Scientist: The target is an (S)-ureidoglycine aminohydrolase cupin domain-containing protein, and the binder is an antibody Fv, numbered sequentially along each chain.

Target: MEIKIEHQPSQEYLKDLGVFKWAIWEKEVSKFPWTYDTEETCYFLAGDVIVTPDGGQPVQMGKGDLVTFPAGMSCMWEIISDVKKHYYFF

Starting design: VH: EVQLVESGGGLVQPGGSLRLSCAASGFTLSDYMIHWVRQAPGKGLEWVASIFPFLSMISYADSVKGRFTISADTSKNTAYLQMNSLRAEDTAVYYCARGEGPSSSSLFHFAYWGQGTLVTVSS VL: DIQMTQSPSSLSASVGDRVTITCRASQSGVSEFAWYQQKPGKAPKLLIYSASKLQSGVPSRFSGSRSGTDFTLTISSLQPEDFATYYCQQVPGSRLPRTFGQGTKVEIK

Predicted structure:
């Protein structure tokens, strides 16, 4: 149960994955719990975020990161600066 | 007891406007994704719009984007669908529905439905 | 965009029959999938969520399965109260659009 981060993947790779066709989510500075029933992959267009899995270490992520959250993870999200991201659920 | 009650339907001319309400009881509306689903007379179901206030999520079907606005008033535990520039093809029973909970997959299986409110767009 | 083709559009069956209704997605990418029952004049009722999980309070004669882009609702032994129209619904991984099948009307002989 591990968050995977690809920093600054190429635009061609993102286009090949279809990332820019995925829905967009925006959220202001905030802190909230979340549970992933299914795997989510997202690409951050803006923001600075810390996600802390329950019982785990905080993971920093943000603009330009392609991030995969594993199915079954409960966590705490902390948005440090306003987020905009594309997201996809498997 | 979880309940959803729609209101605000009626007869309206093409180009007109209506505001539908979905009054929630037995749960805190802002903790759940609320959906509007419509059904034209004798036809199937069509998803219209969704709001999840907890995560600031709003989405619309292409057929209504730019004309309809979904919103919520957490102090009244009520969601709204503002429908503008109405067309004859918007004639339907409009249901509001709730997902099961705040996890990623449970937002989209509609376990609770209201009774529906009829909107008729006719000249 | 993923389109759901539901078949058959209608069927007639006897009490006790095994009934199978199919929805086919036009392409891969379905992330969430559910089946609903709707009786005339009533709101839809959730039967199956996550393609195969039975909603609380739904009789065990209802089951769902998925094989690739094909989704199936089965009623193992049709009862008189199962006269209704059934709809499938999908939500893609990209979250939009969210679509229902056109419905299957089940009539009891």
């Amino acid at each position: 149960m591990e968050i995977k981060i690809e920093h600054q993947p190429s635009q061609e790779y993102l286009k090949d994955l279809g990332v820019f066709k995925w829905a967009i989510w925006e959220k202001e500075v905030s802190k909230f719990p979340w549970t992933y029933d299914t795997e989510e992959t997202c690409y951050f267009l803006a923001g600075d975020v810390i996600v802390t899995p329950d019982g785990g270490q905080p993971v920093q992520m943000g603009k330009g990161d392609l991030v995969t959250f594993p199915a079954g993870m409960s966590c705490m999200w902390e948005i440090i600066s306003d987020v905009k991201k594309h997201y996809y659920f498997f | 007891e979880v309940q959803l009650v729609e209101s605000g339907g009626g007869l309206v001319q093409p180009g007109g406007s209506l505001r539908l309400s979905c009054a929630a009881s037995g749960f805190t509306l802002s903790d759940y994704m609320i959906h509007w689903v419509r059904q034209a007379p004798g036809k199937g179901l069509e998803w219209v719009a969704s709001i999840f206030p907890f995560l600031s999520m709003i989405s619309y079907a292409d057929s209504v984007k730019g004309r309809f606005t979904i919103s919520a008033d957490t102090s009244k535990n009520t969601a709204y669908l503002q429908m503008n520039s109405l067309r004859a093809e918007d004639t339907a029973v409009y249901y509001c529905a709730r997902g099961e909970g705040p996890s990623s997959s449970s937002l989209f299986h509609f376990a609770y439905w209201g009774q529906g409110t009829l909107v008729t767009v006719s000249s | 965009d993923i389109q759901m083709t539901q078949s058959p559009s209608s069927l007639s069956a006897s009490v006790g029959d095994r009934v199978t209704i199919t929805c086919r997605a036009s392409q891969s990418g379905v992330s969430e999938f559910a089946w609903y029952q709707q009786k005339p004049g009533k709101a839809p009722k959730l039967l199956i969520y996550s393609a195969s999980k039975l909603q609380s309070g739904v009789p065990s004669r209802f089951s769902g399965s998925r094989s690739g882009t094909d989704f199936t609702l089965t009623i193992s032994s049709l009862q008189p109260e199962d006269f209704a129209t059934y709809y499938c619904q999908q939500v893609p991984g990209s979250r939009l659009p969210r679509t229902f099948g056109q419905g299957t009307k089940v009539e009891i002989k």

How does the antibody sit?

Colleague: All structures and outcomes here are computed, with no measurements behind them. Heavy-chain CDR-H2 lies against target W25, F32 and W34, while CDR-H3 hydrogen-bonds to target T35 and D37. Light-chain CDR-L3 meets target W22, A23 and the strand from Y87 to F89.

Scientist: What does heavy-chain S56H + light-chain S31A do?

Colleague: Heavy-chain S56 hydrogen-bonds to target K27, and light-chain S31 to the backbone of target F89. The predicted effect is negative, and the mutant has no reliable pose. Removing two small hydrogen-bonding groups may explain it, but their shares cannot be separated.

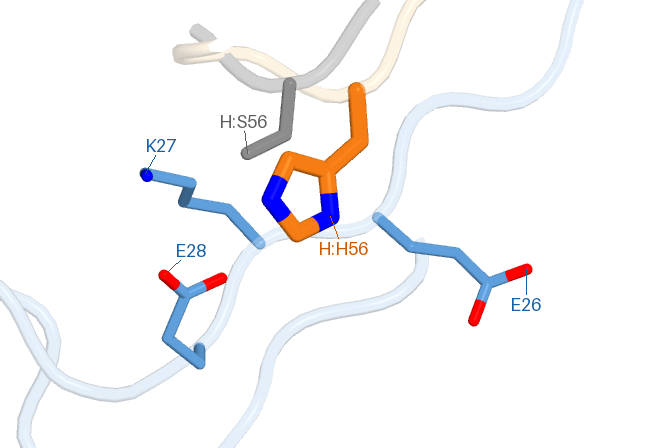
Heavy-chain S56H near target E26, K27 and E28, with the old side chain gray, the new one orange and the target's residues blue. These views use one predicted model apiece and draw its polar contacts as dashes; only those that persist from model to model count as bonds in the text.

Scientist: And light-chain G93Y?

Colleague: This glycine pairs its backbone with that of target F89. The modelled interface deteriorates sharply, leaving no trustworthy placement. Such a close approach may depend on glycine's small size or backbone freedom.

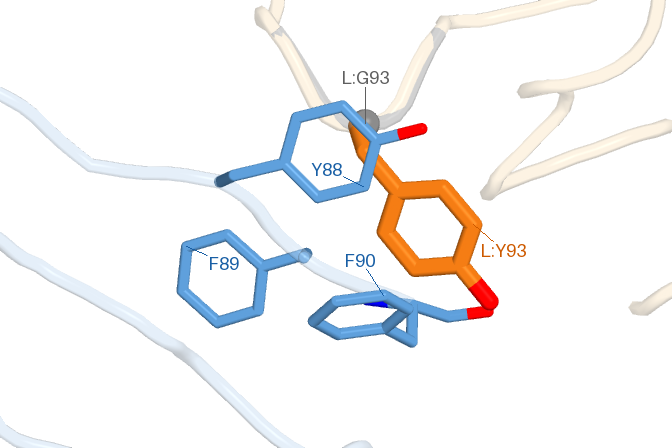
Light-chain G93Y, laid onto the earlier design's pose, beside target Y88, F89 and F90.

Scientist: What about heavy-chain L55N?

Colleague: The leucine rests against target W25, F32 and W34, and its backbone hydrogen-bonds to W25. The predicted effect is strongly negative, and the pose becomes uncertain. Polar asparagine is probably a poor substitute among three aromatic side chains.

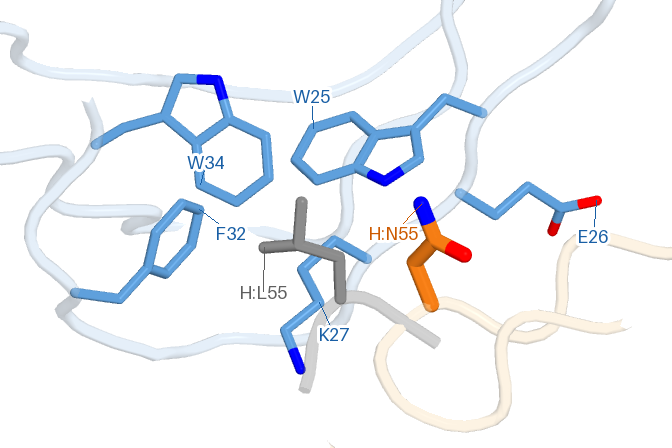
Heavy-chain L55N with target W25, E26, K27, F32 and W34.

Scientist: How does its neighbor respond, with heavy-chain F54L?

Colleague: The phenylalanine lies against target F32. The modelled interface improves, making this mutant the current lead. The leucine's backbone hydrogen-bonds to target K27, while heavy-chain S103 and L107 gain packing on target T35 and W34, respectively. Light-chain S94 loses its backbone pairing with target A23. A smaller hydrophobic residue may let the heavy-chain loops settle closer.

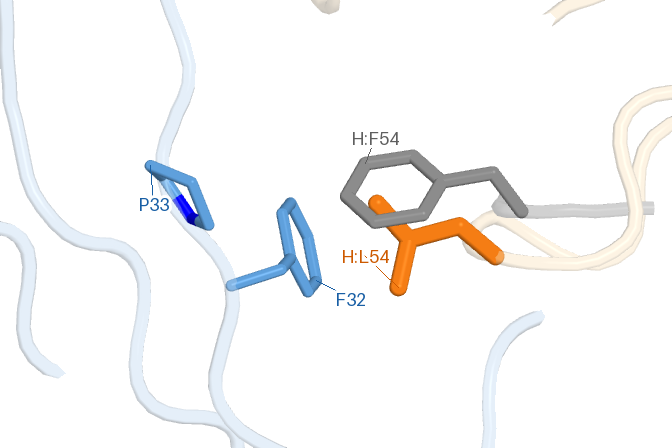
Heavy-chain F54L beside target F32 and P33.

Scientist: What happens with heavy-chain S104T + H109S?

Colleague: S104 pairs backbones with target T35, hydrogen-bonds to D37 and T38, and touches F89. Heavy-chain H109 has no lasting target contact. The predicted effect is negative. Threonine adds packing on target W34 and Y36, and heavy-chain L107 and F108 reach target F89, but light-chain R95 loses target Y87 and F89. That trade may be unfavorable, though neither mutation can be blamed alone.

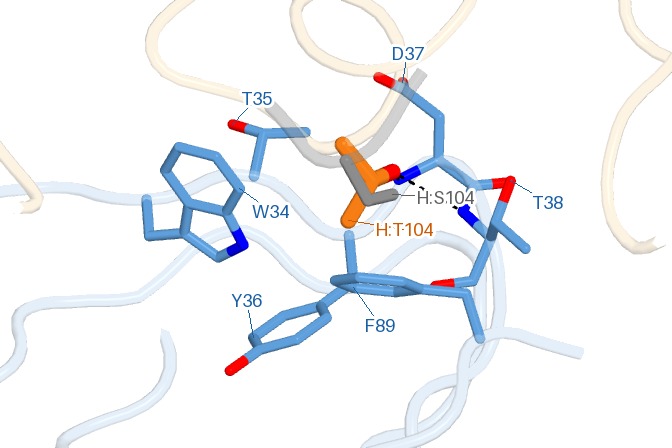
Heavy-chain S104T with target W34 through T38 and F89.

Scientist: And heavy-chain L29V + S104T together with light-chain E32L + R95N?

Colleague: Heavy-chain S104 has the contacts just described, and light-chain R95 lies on target Y87 and F89. The other two make no consistent contact. Here the modelled interface improves, and all four mutations join F54L in the current lead.

Heavy-chain T104 keeps the pairing with target T35, and light-chain L32 meets target T38. Light-chain N95 only grazes the target, but its neighbor S94 hydrogen-bonds to the backbones of target A23 and Y87, and light-chain L96 settles on Y87. Shedding the long arginine might let CDR-L3 fit better, but no single mutation is isolated.

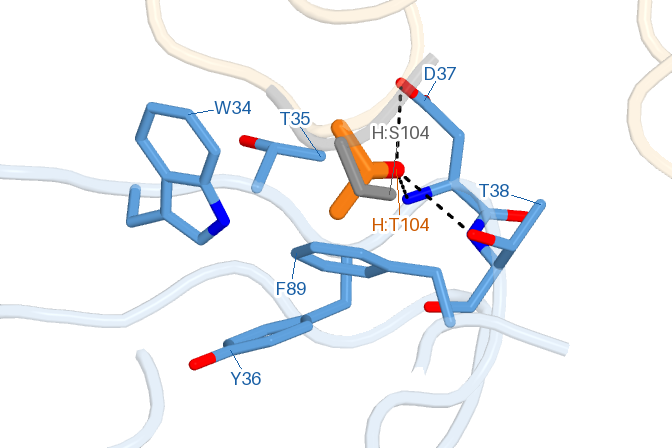
Heavy-chain S104T shown against target W34, T35, Y36, D37, T38 and F89.

Scientist: What does heavy-chain E100I do?

Colleague: The glutamate has no stable contact with the target. The predicted effect is negative. Isoleucine makes none either, and although light-chain S31 gains target F89, heavy-chain P102 loses its backbone pairing with target T35, and light-chain L96 leaves target Y87 and F89. The influence seems indirect, perhaps through the shape of CDR-H3.

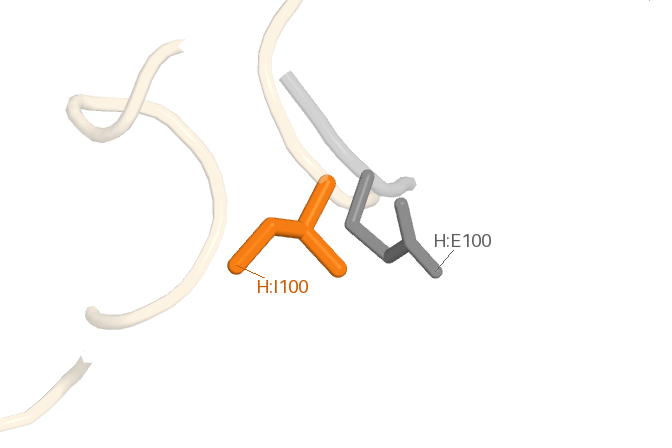
Heavy-chain E100I, with the old binder laid onto the new pose and no target residue close enough to draw.

Scientist: And light-chain S94G?

Colleague: The serine nestles against target W22 and Y88 and hydrogen-bonds to the backbones of A23 and Y87. The modelled interface deteriorates greatly. Glycine merely brushes target Y87 to F89, and light-chain G93 loses its pairing with F89. The serine side chain probably helps anchor the loop.

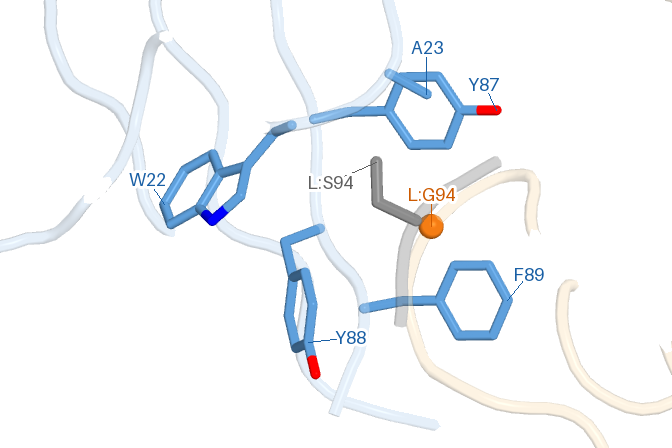
Light-chain S94G with target W22, A23, Y87, Y88 and F89.

Scientist: How about heavy-chain H109Y?

Colleague: The histidine makes no sustained target contact. The predicted effect is positive, so Y109 enters the current lead. Tyrosine also stays clear of the target, and the contacts do not explain the gain.

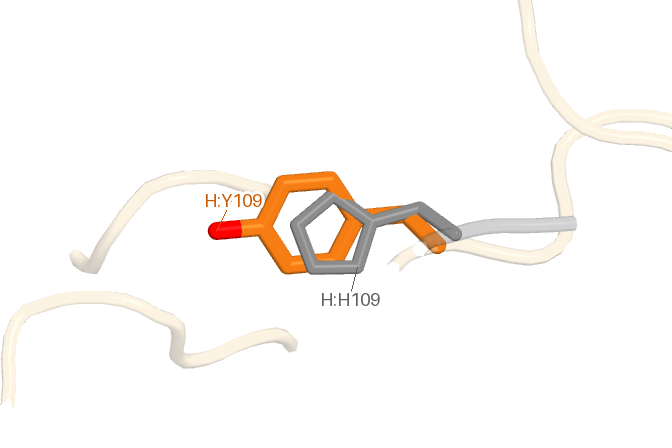
Heavy-chain H109Y, with no target residue near enough to draw.

Scientist: What comes of heavy-chain M57L?

Colleague: The methionine leans on target W25. With this mutant the modelled interface deteriorates. Leucine touches the same tryptophan, so the contacts offer no clear reason, though a branched side chain may adapt less readily to the ring.

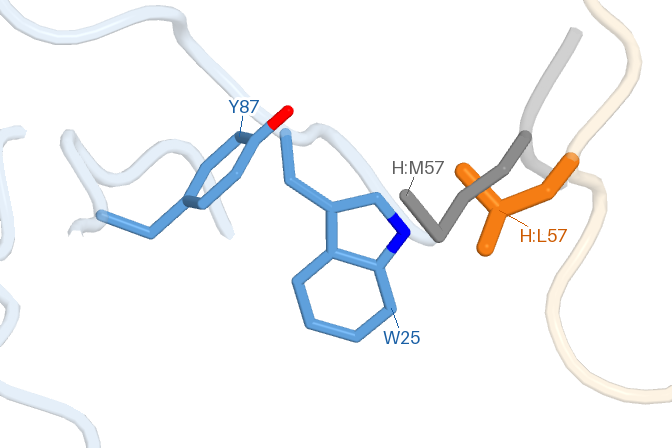
Heavy-chain M57L near target W25 and Y87.

Scientist: And heavy-chain F52M + light-chain G29I?

Colleague: Heavy-chain F52 sits against target W34, while light-chain G29 has no regular contact. The modelled interface improves, and the current lead takes both mutations. Methionine still meets W34, and isoleucine stays off the target. A more adaptable side chain on the tryptophan or a stiffer CDR-L1 could contribute, but the credit cannot be divided.

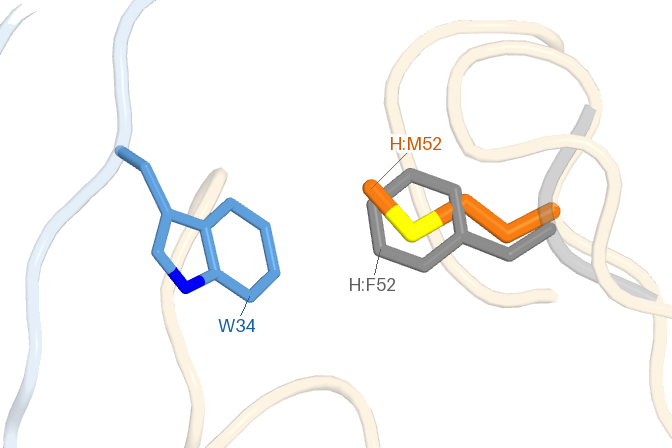
Heavy-chain F52M against target W34.

Scientist: What does heavy-chain E100I do in this background?

Colleague: The glutamate still lacks a steady target partner. Again the predicted effect is negative. Isoleucine finds no partner either, and contacts shift elsewhere. Heavy-chain T104 trades packing on target W34 for a hydrogen bond and loses its bond to the backbone of target D37, while heavy-chain L54 leaves target F32. This also suggests an indirect effect on the loops.

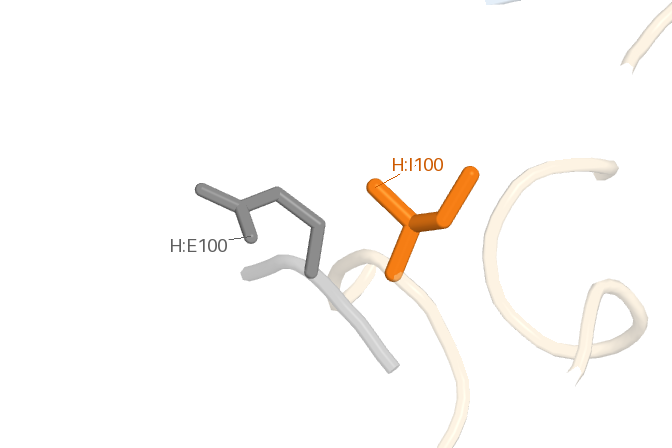
Heavy-chain E100I, with no target residue within drawing range.

Scientist: What about light-chain P92D + S94G?

Colleague: P92 has no persistent contact, while S94 holds target W22, A23, Y87 and Y88. The modelled interface deteriorates. Aspartate skims target Y88, glycine only pairs backbones with target A23, and light-chain N95 loses its hydrogen bond to target Y87. The missing serine side chain is a likely cause.

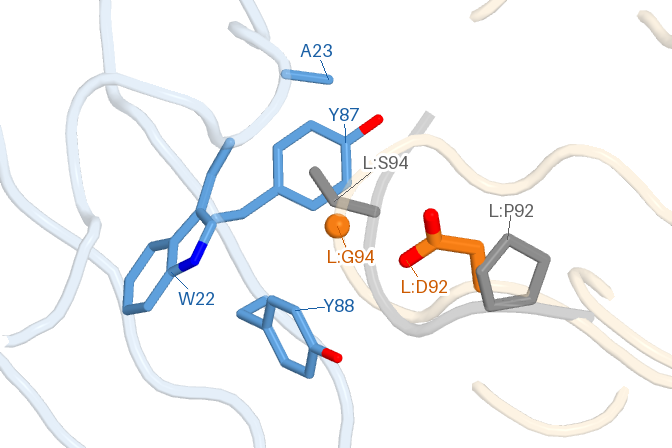
Light-chain P92D + S94G with target W22, A23, Y87 and Y88.

Scientist: And light-chain S94G alone on the current lead?

Colleague: The serine starts with those same four partners. The predicted effect is strongly negative. Glycine again keeps just target A23 and light-chain N95 loses its bond, while heavy-chain M52 and F108 lose target W34 and T38, respectively. The comparison suggests that P92D softens the loss of the serine without making up for it.

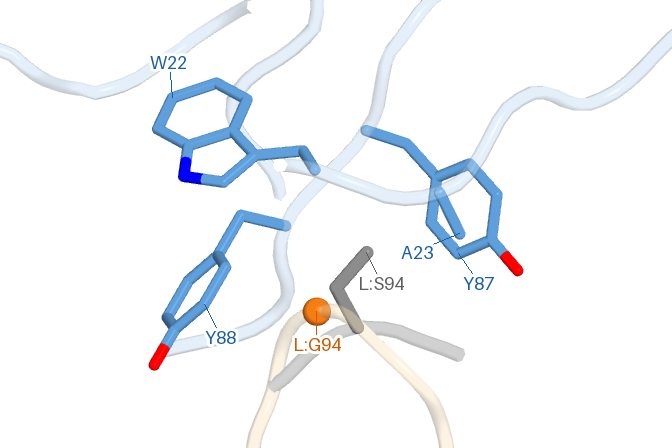
Light-chain S94G beside target W22, A23, Y87 and Y88.

Scientist: How does light-chain G93S fare?

Colleague: The glycine still pairs backbones with target F89. The modelled interface deteriorates by a wide margin. Serine touches target Y88 but loses that pairing, and heavy-chain T104 comes away from target W34 and Y36. Even a small side chain seems to disturb the fit.

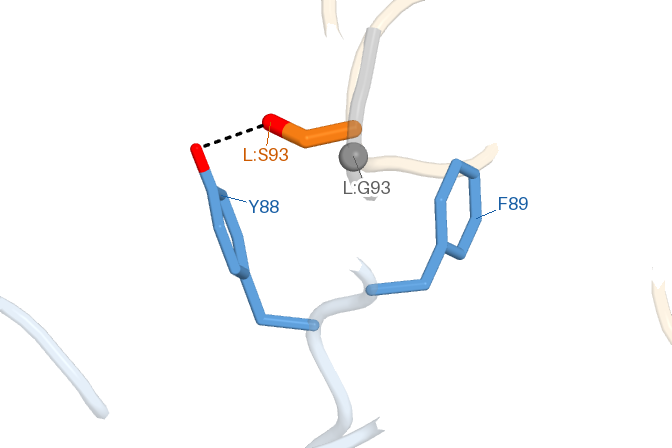
Light-chain G93S next to target Y88 and F89.

Scientist: And light-chain G93W?

Colleague: It replaces the same glycine, bonded to the backbone of target F89. The predicted effect is heavily negative. Tryptophan lies on target Y88 and F89, but the backbone pairing disappears, and light-chain S94 loses target W22. Tyrosine, serine and tryptophan all fare poorly here, which points to a need for glycine's compactness or backbone geometry.

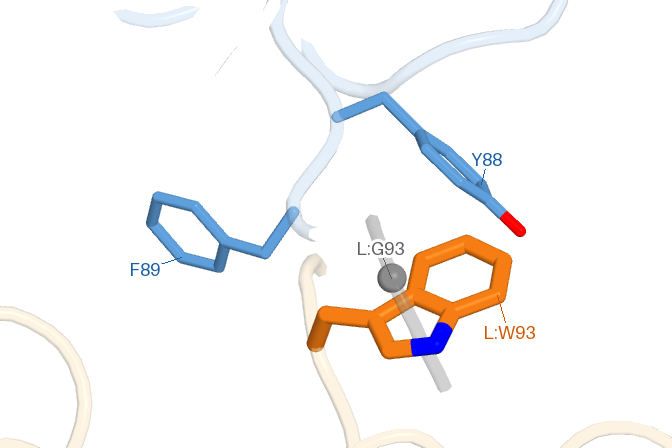
Light-chain G93W against target Y88 and F89.

Scientist: Which design comes out best overall?

Colleague: It carries heavy-chain L29V + F52M + F54L + S104T + H109Y and light-chain G29I + E32L + R95N. Its modelled interface is far better than the starting one and is predicted with confidence.

Final design: VH: EVQLVESGGGLVQPGGSLRLSCAASGFTVSDYMIHWVRQAPGKGLEWVASIMPLLSMISYADSVKGRFTISADTSKNTAYLQMNSLRAEDTAVYYCARGEGPSTSSLFYFAYWGQGTLVTVSS VL: DIQMTQSPSSLSASVGDRVTITCRASQSIVSLFAWYQQKPGKAPKLLIYSASKLQSGVPSRFSGSRSGTDFTLTISSLQPEDFATYYCQQVPGSNLPRTFGQGTKVEIK

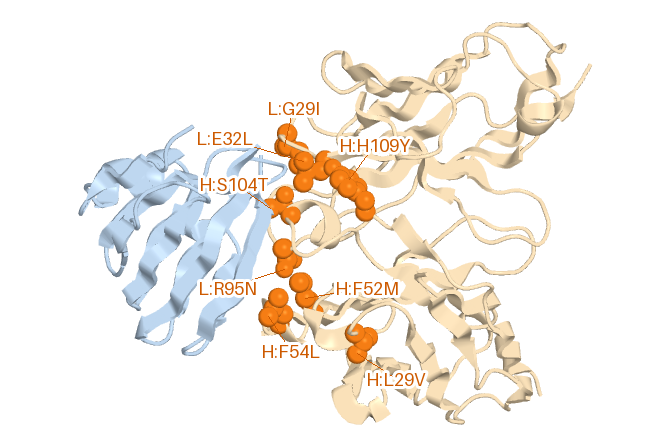
The whole final complex, with the target pale blue, the binder pale orange and side chains that differ from the start as orange spheres.

Scientist: So what does this target want from a binder?

Colleague: The predictions favor hydrophobic cover for its aromatic side chains, combined with hydrogen bonds to its strand backbones. Against target W25, F32 and W34, they favor leucine at heavy-chain 54 and 55 and methionine at 57, with methionine at 52 supported only as part of a pair. Heavy-chain S56 supplies a hydrogen bond to target K27.

Along target T35 to T38, the best model uses heavy-chain P102 and the small hydroxyl-bearing S103, T104 and S105, while L107 and F108 cover target F89. At target Y87 to F89, the predictions favor light-chain glycine at 93 and serine at 94, with L96 packing alongside. Away from the contacts, they prefer glutamate to isoleucine at heavy-chain 100, and tyrosine to histidine at 109.

They argue against adding a side chain at light-chain 93, removing the one at 94, or putting a polar residue like asparagine at heavy-chain 55.